Mutations in a nanobody against an FeS cluster biogenesis domain-containing protein

The starting design is a nanobody modelled with its three binding loops, CDR1 to CDR3, against the strands of an FeS cluster biogenesis domain-containing protein. All structures and binding outcomes here are computed predictions, not measurements.

Target: MKCKITRNAAKVLKRELDKEENKDKKLRVLVTHAHGDHAHYGLDLDTPKENDVIVTTDKEIDVILEAGQPFLDGVKIDYLYFPEEGFVITNPSQGNHGDH

Starting design: EVQLLESGGGLVQAGDSLRLSCAASGRTSSIFAMGWFRQAPGKEREFVAAILWGLGITYYADSVKGRFTISRDNAKNTVYLQMNSLKPEDTAIYYCAALTYARIGGVRSASRYHYWGQGTQVTVSS

The two are predicted to dock like this:
């Protein structure tokens, strides 16, 4: 499974992951809602479970993904400051480019 | 299906504190962020504060930074807004809102929030 984190998203996520209360946690990307060929995603800080895959990104962030969930393979986590600030989570390999 | 219920509003004096609560029910596993917005008479609805549900990252409007604190209790599906050093300018109906997935145009934008509570009145007298 593959996961991409942009430089802007990595800055925001590292700030949270570096907190003492999170030292034993990793970023989880999860599917919160699936509808046909579209999915909505969530972000959480968690520990690995039995059916998880851990992906180390090129931003030195480990990501927990549920194994066998096709909406998670190829997921991209971005953070935009303009025009409006926030996370943007898409899966280009599944045709999900975000709702813009 | 997410229902939001605000509580904790009231009439207070300038300098006082209030704590607002917002309980979420229904399909709460879909919540990406929770926010507080407010609307004073004759004004547009404005952003106050937001918290990302899973990550706990917080956002504040400049006008409330340092005075207001947003927090969450995920076990109770509830967010709180602790409002300290209240000013008459803080008088408004305060609305809780839920954002159910990450999108361009993010957490500060009222138009991006999918579910809204009924509002709770906060009145700060001088």
């Amino acid at each position: 499974m593959k996961c991409k984190i942009t430089r802007n998203a990595a800055k925001v996520l590292k700030r949270e992951l570096d907190k003492e209360e999170n030292k034993d946690k990793k970023l989880r990307v999860l599917v919160t809602h699936a509808h046909g060929d579209h999915a909505h995603y969530g972000l959480d800080l968690d520990t690995p479970k039995e059916n998880d895959v851990i992906v180390t990104t090129d931003k030195e962030i480990d990501v927990i993904l549920e194994a066998g969930q096709p909406f998670l393979d190829g997921v991209k986590i971005d953070y935009l400051y303009f025009p409006e600030e926030g996370f943007v989570i898409t899966n280009p390999s599944q045709g999900n480019h975000g709702d813009h | 299906e997410v229902q939001l219920l605000e509580s904790g509003g009231g009439l207070v004096q300038a300098g006082d504190s209030l704590r607002l609560s917002c309980a979420a029910s229904g399909r709460t596993s879909s919540i990406f962020a929770m926010g507080w917005f407010r609307q004073a008479p004759g004004k547009e609805r404005e952003f106050v504060a937001a918290i990302l549900w899973g990550l706990g990252i917080t956002y504040y409007a400049d006008s409330v930074k340092g005075r207001f604190t947003i927090s969450r209790d995920n076990a109770k599906n509830t967010v709180y807004l602790q409002m300290n050093s209240l000013k008459p300018e803080d008088t408004a109906i305060y609305y809780c809102a839920a954002l159910t997935y990450a999108r361009i145009g993010g957490v500060r934008s009222a138009s991006r929030y999918h579910y809204w509570g009924q509002g709770t009145q906060v009145t700060v007298s001088s």

Numbering is sequential along each chain, not by an antibody scheme. The binder's Phe32, Leu52, Leu55, Ile57 and Ala102 gather around target Phe87. At the edge of this patch, binder Tyr59 hydrogen-bonds to target Tyr79, while binder Arg108 and Arg112 form salt bridges with target Glu85 and Glu84. This is the initial working design, and all mutations are in the binder.

The first trial, Phe32Tyr+Gly54Lys+Ile57Lys+Arg108Asn, is predicted to impair binding severely. It puts two charged lysines beside the nonpolar patch and removes the arginine paired with target Glu85. The model finds no reliable placement for the binder, and no single mutation can be blamed.

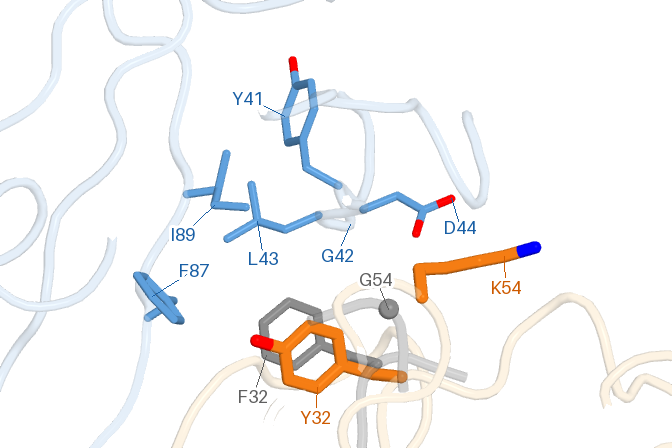
Phe32Tyr and Gly54Lys near target Gly42, Leu43, Asp44 and Phe87, with old side chains gray, new ones orange and target residues blue. Here and below, any dashes link polar atoms that lie close in one sampled model; the discussion ignores those that don't recur across predictions.

Arg27His+Phe32Gln+Tyr59Leu+Arg112His gives what is predicted to be a far worse binder. It replaces the ring against target Gly42, Leu43 and Phe87, the hydroxyl bonded to Tyr79, and the charge paired with Glu84. The binding geometry is again uncertain, so these effects cannot be separated.

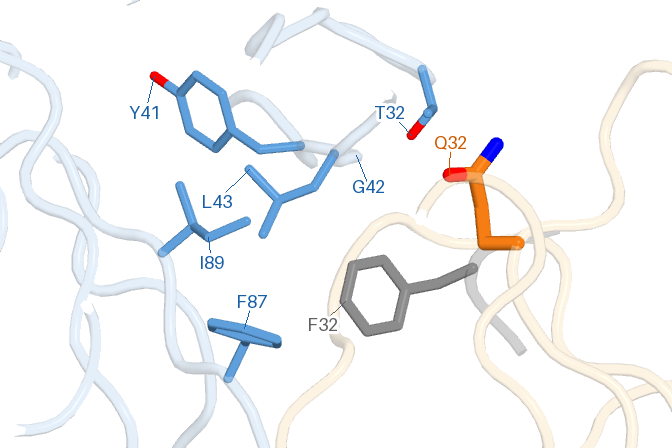
Phe32Gln near target Gly42, Leu43 and Phe87.

The Ala102Ser variant is expected to bind about as tightly as the working design. In CDR3, alanine rests against target Phe87 and Ile89, whereas serine hydrogen-bonds to the Tyr41 backbone and pairs its own backbone with Ile89. The polar bonds may simply offset the lost packing, and alanine stays.

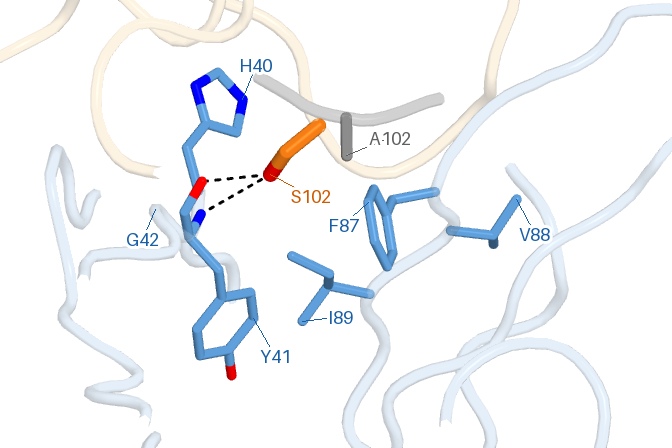
Ala102Ser among target Tyr41, Phe87 and Ile89.

The affinity of the Ile104Pro variant is estimated to be higher than that of the working design, and it is adopted. Both residues touch target Val88 and His100, but the contacts around them shift. The backbones of binder Thr100 and Ala102 gain hydrogen bonds to target Thr32 and Tyr41. Meanwhile, binder Phe32 leaves target Phe87, and binder Val107 and Arg108 lose their bonds to Glu85. Proline restricts backbone rotation and may favor a different seating of CDR3.

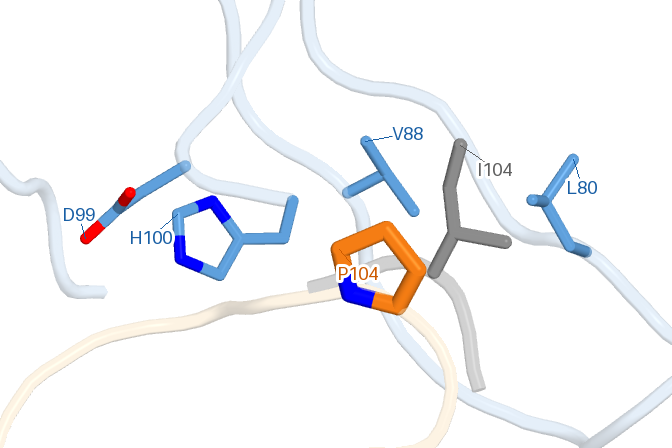
Ile104Pro beside target Leu80, Val88 and His100.

Introduced into the working design, Ser111Gly is predicted to preserve binding. Neither residue at this CDR3 position touches the target consistently, and serine is retained.

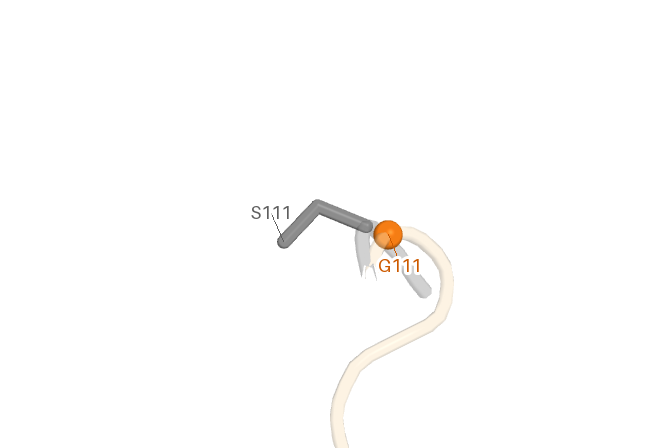
Ser111Gly, with no target residue close enough to draw.

Swapping in Gly105His is expected to impair binding. The CDR3 glycine only grazes target Glu84, while histidine lies against Pro83. The added contact brings no benefit, perhaps because the loop needs glycine's small size or backbone freedom. Glycine stays.

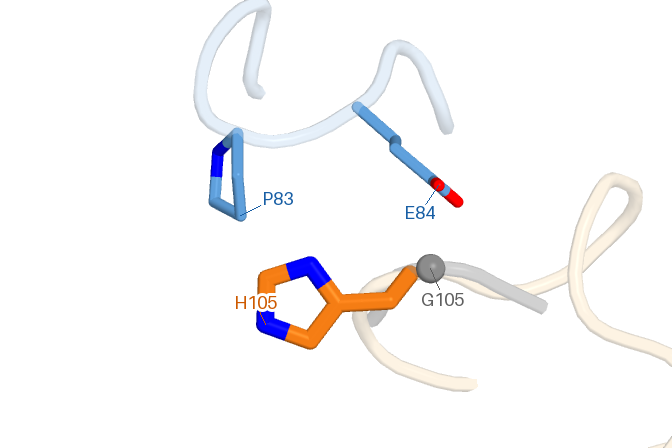
Gly105His near target Pro83 and Glu84.

Tyr101His is predicted to make a worse binder. Both rings in this CDR3 position contact target His40 and Asp99, but histidine hydrogen-bonds to His40 where tyrosine bonds to Asp99. Neighboring binder Ala102 also loses its backbone bond to target Tyr41. The larger ring may hold the loop better against the strand, and it is kept.

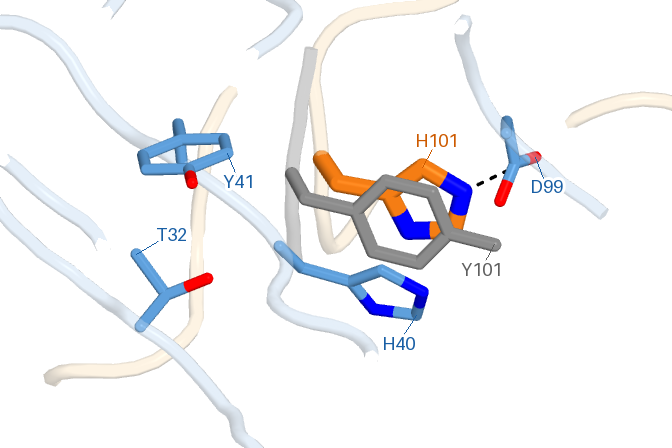
Tyr101His beside target His40, Tyr41 and Asp99.

Taken alone, Phe32Val is expected to bind far less tightly than the working design. The CDR1 phenylalanine covers target Gly42 and Leu43, whereas valine merely brushes Thr32. CDR3 also loses its hydrogen bonds to target Thr32, Tyr41 and Asp99. Glycine leaves an open surface that a flat ring can cover, and valine is probably too short to fill it or support the neighboring loop. The mutation is dropped.

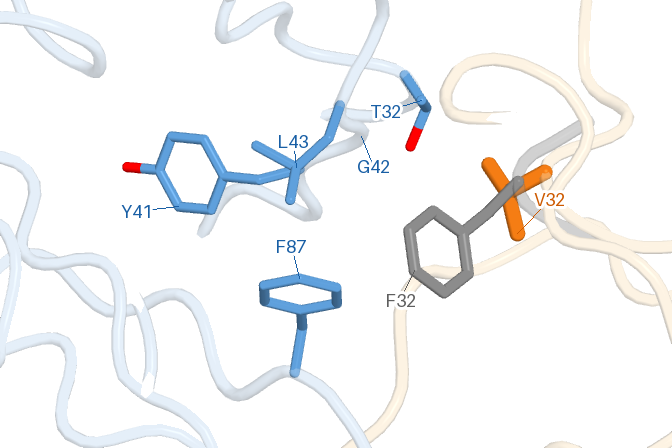
Phe32Val near target Thr32, Gly42 and Leu43.

For Trp53Thr, estimated affinity is higher than that of the working design, and the mutation is carried forward. Neither residue at this CDR2 position makes a lasting target contact. Elsewhere, binder Phe32 regains target Phe87 and binder Tyr101 loses its hydrogen bond to Asp99. Removing the bulky indole may let the loops settle, although the contacts do not establish a cause.

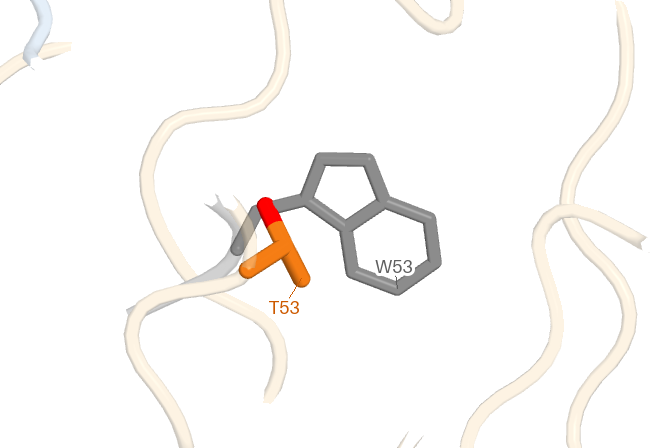
Trp53Thr, with no target residue within drawing range.

Engineered into the working design, Leu52Ile+Tyr59Gly+Tyr101His+Gly105Tyr is predicted to loosen binding greatly and is discarded. Binder Ile52 keeps the contact with target Phe87, but Gly59 gives up Tyr79 and Glu85. Binder His101 again bonds to target His40, and Tyr105 lies against Pro83 and Glu84. Binder Gly54 gains a backbone bond to target Leu45, while Leu55 loses Leu13. The result fits the earlier losses at positions 101 and 105, but each mutation's share is unknown.

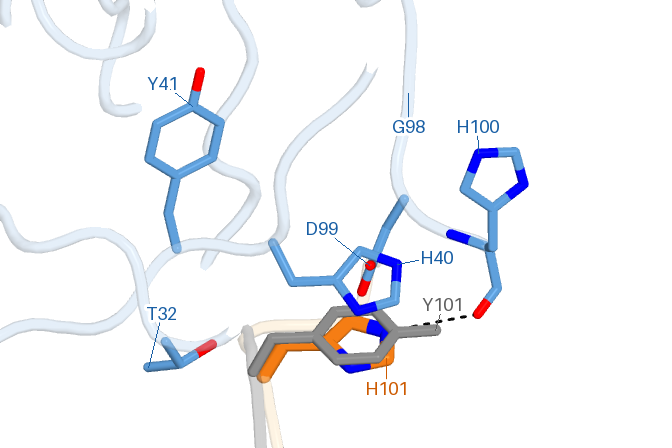
Tyr101His near target Thr32, His40 and Asp99.

The reversion Pro104Ile is not expected to alter binding, so proline stays. Both side chains rest on target Val88. Proline's earlier advantage is not reproduced now that binder Thr53 is present, which suggests that it depends on the surrounding sequence.

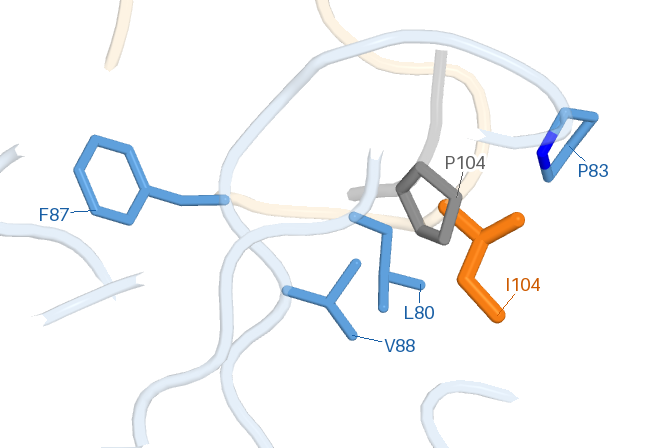
Pro104Ile near target Leu80, Phe87 and Val88.

Phe32Tyr is predicted to be a neutral change for binding and is not adopted in this trial. Tyrosine stays over target Gly42 but lacks phenylalanine's contacts with Leu43 and Phe87. Set beside the valine result, this suggests that a ring over Gly42 matters more than those other contacts.

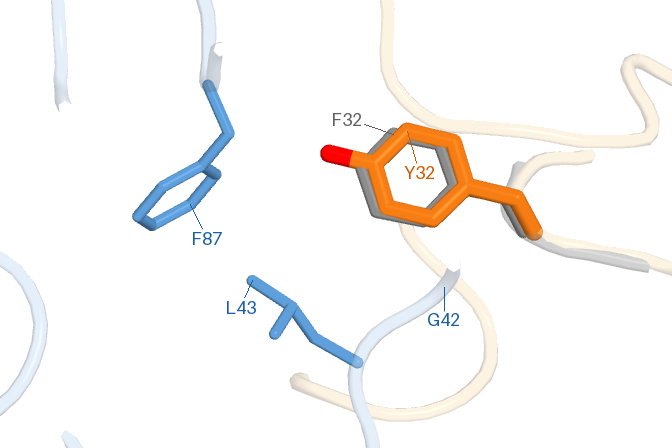
Phe32Tyr beside target Gly42, Leu43 and Phe87.

The Ser30Ile+Phe32Tyr+Leu52Ile+Arg103Glu variant is predicted to bind more tightly than the working design, which it replaces. Binder Ile30 only skims target Thr32 and His33, Tyr32 covers Gly42, and Ile52 remains on Phe87. Binder Glu103 forms a backbone-to-backbone hydrogen bond with target Phe87, which arginine scarcely reached. Binder Gly54 also pairs with the Leu45 backbone, and Pro104 gains target Glu84 and Phe87 as Ala102 leaves that ring. Better backbone pairing could explain the gain, but no single mutation can be credited.

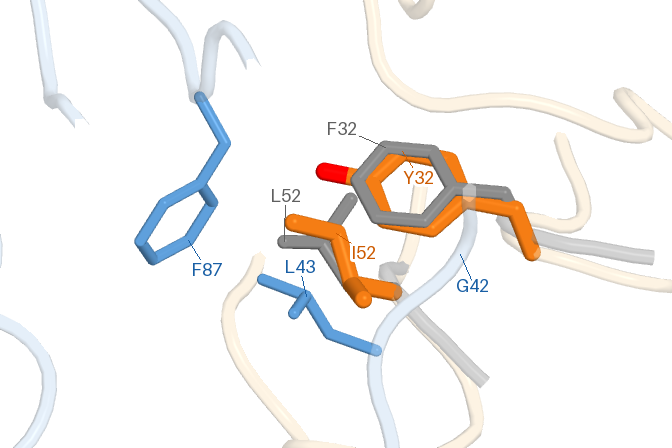
Phe32Tyr and Leu52Ile near target Gly42, Leu43 and Phe87.

The affinity of Ile57Glu is estimated to be lower than that of the working design, so isoleucine stays. In CDR2, isoleucine packs against target Glu16 and Phe87. Glutamate instead touches Val12 and forms a salt bridge with Arg15, but brings its negative charge close to Glu16. Binder Leu55 also loses target Asp44. Repulsion and the lost packing on Phe87 probably outweigh the salt bridge.

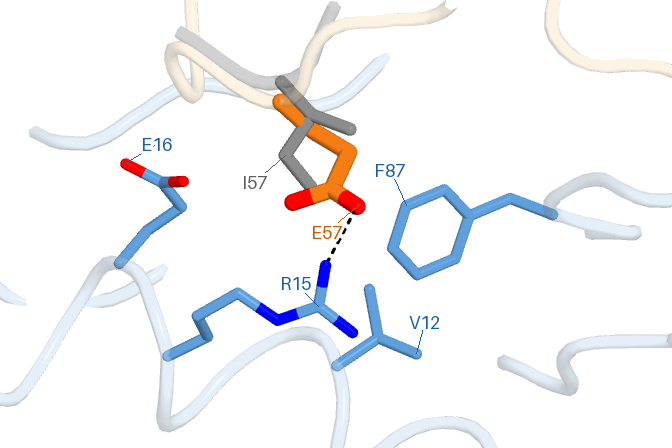
Ile57Glu among target Val12, Arg15, Glu16 and Phe87.

Added to the working design, Tyr32Phe+Gly54Asp+Ile57Met+Tyr101Phe is predicted to loosen binding sharply and is not kept. Binder Phe32 regains target Leu43, Met57 adds Val12 and Tyr79, and Phe101 stays on His40. Binder Asp54, however, lacks glycine's backbone bond to target Leu45 and sits beside the like-charged Asp44, with which Leu55 loses contact. The aspartate is the most plausible cause, though it is not tested alone.

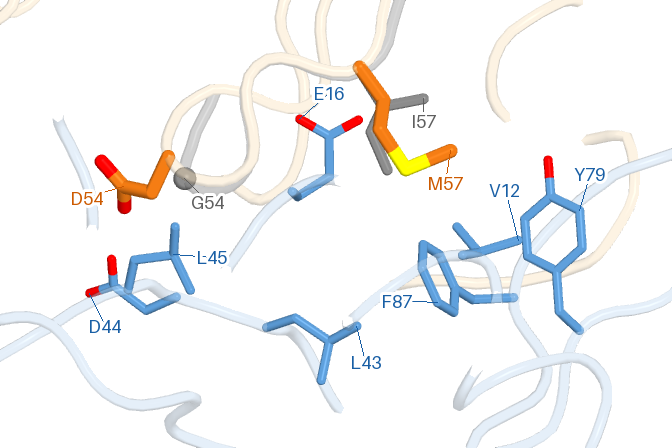
Ile57Met and Gly54Asp near target Glu16, Asp44, Leu45 and Phe87.

Swapping in Ser29Ala is predicted to leave binding unchanged. Either residue at this CDR1 position makes only marginal contact with target Leu30, and serine is retained.

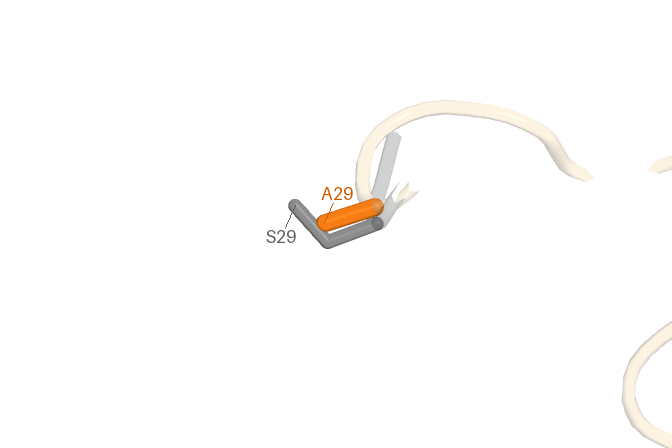
Ser29Ala, with no target residue near enough to show.

The best design overall carries Ser30Ile+Phe32Tyr+Leu52Ile+Trp53Thr+Arg103Glu+Ile104Pro. It is predicted to bind far better than the starting design, and its interface is modelled with confidence.

Final design: EVQLLESGGGLVQAGDSLRLSCAASGRTSIIYAMGWFRQAPGKEREFVAAIITGLGITYYADSVKGRFTISRDNAKNTVYLQMNSLKPEDTAIYYCAALTYAEPGGVRSASRYHYWGQGTQVTVSS

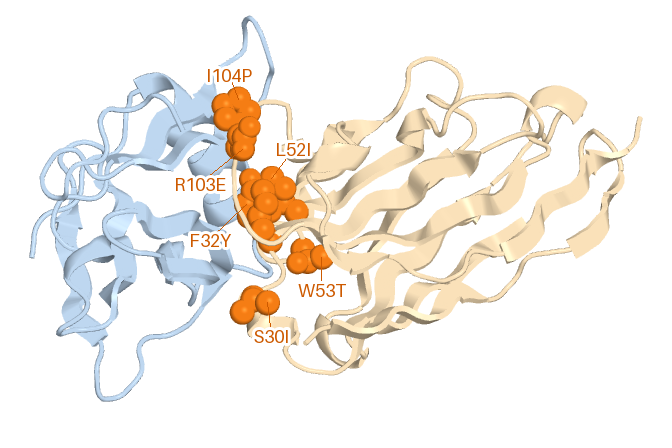
The final complex, with the target pale blue, the binder pale orange and side chains that differ from the start shown as orange spheres.

The predictions favor a binder that surrounds target Phe87 with nonpolar side chains, here Ile52, Leu55, Ile57 and Pro104, and covers target Gly42 with an aromatic ring at position 32. The preferred design also places Tyr101 against target His40 and bonds Tyr59 to target Tyr79. Backbone hydrogen bonds frame this core, joining binder positions 54, 102, 103 and 105 to target Leu45, Tyr41, Phe87 and Glu85, respectively. The starting salt bridges to Glu84 and Glu85 appear dispensable.

The predictions also favor keeping glycine at binder position 105 and probably at 54, and threonine over tryptophan at 53, while positions 29 and 111 tolerate the small changes tried. They argue against a short side chain at 32, histidine at 101, bulk at 105, and negative charge next to target Glu16 or, less certainly, Asp44.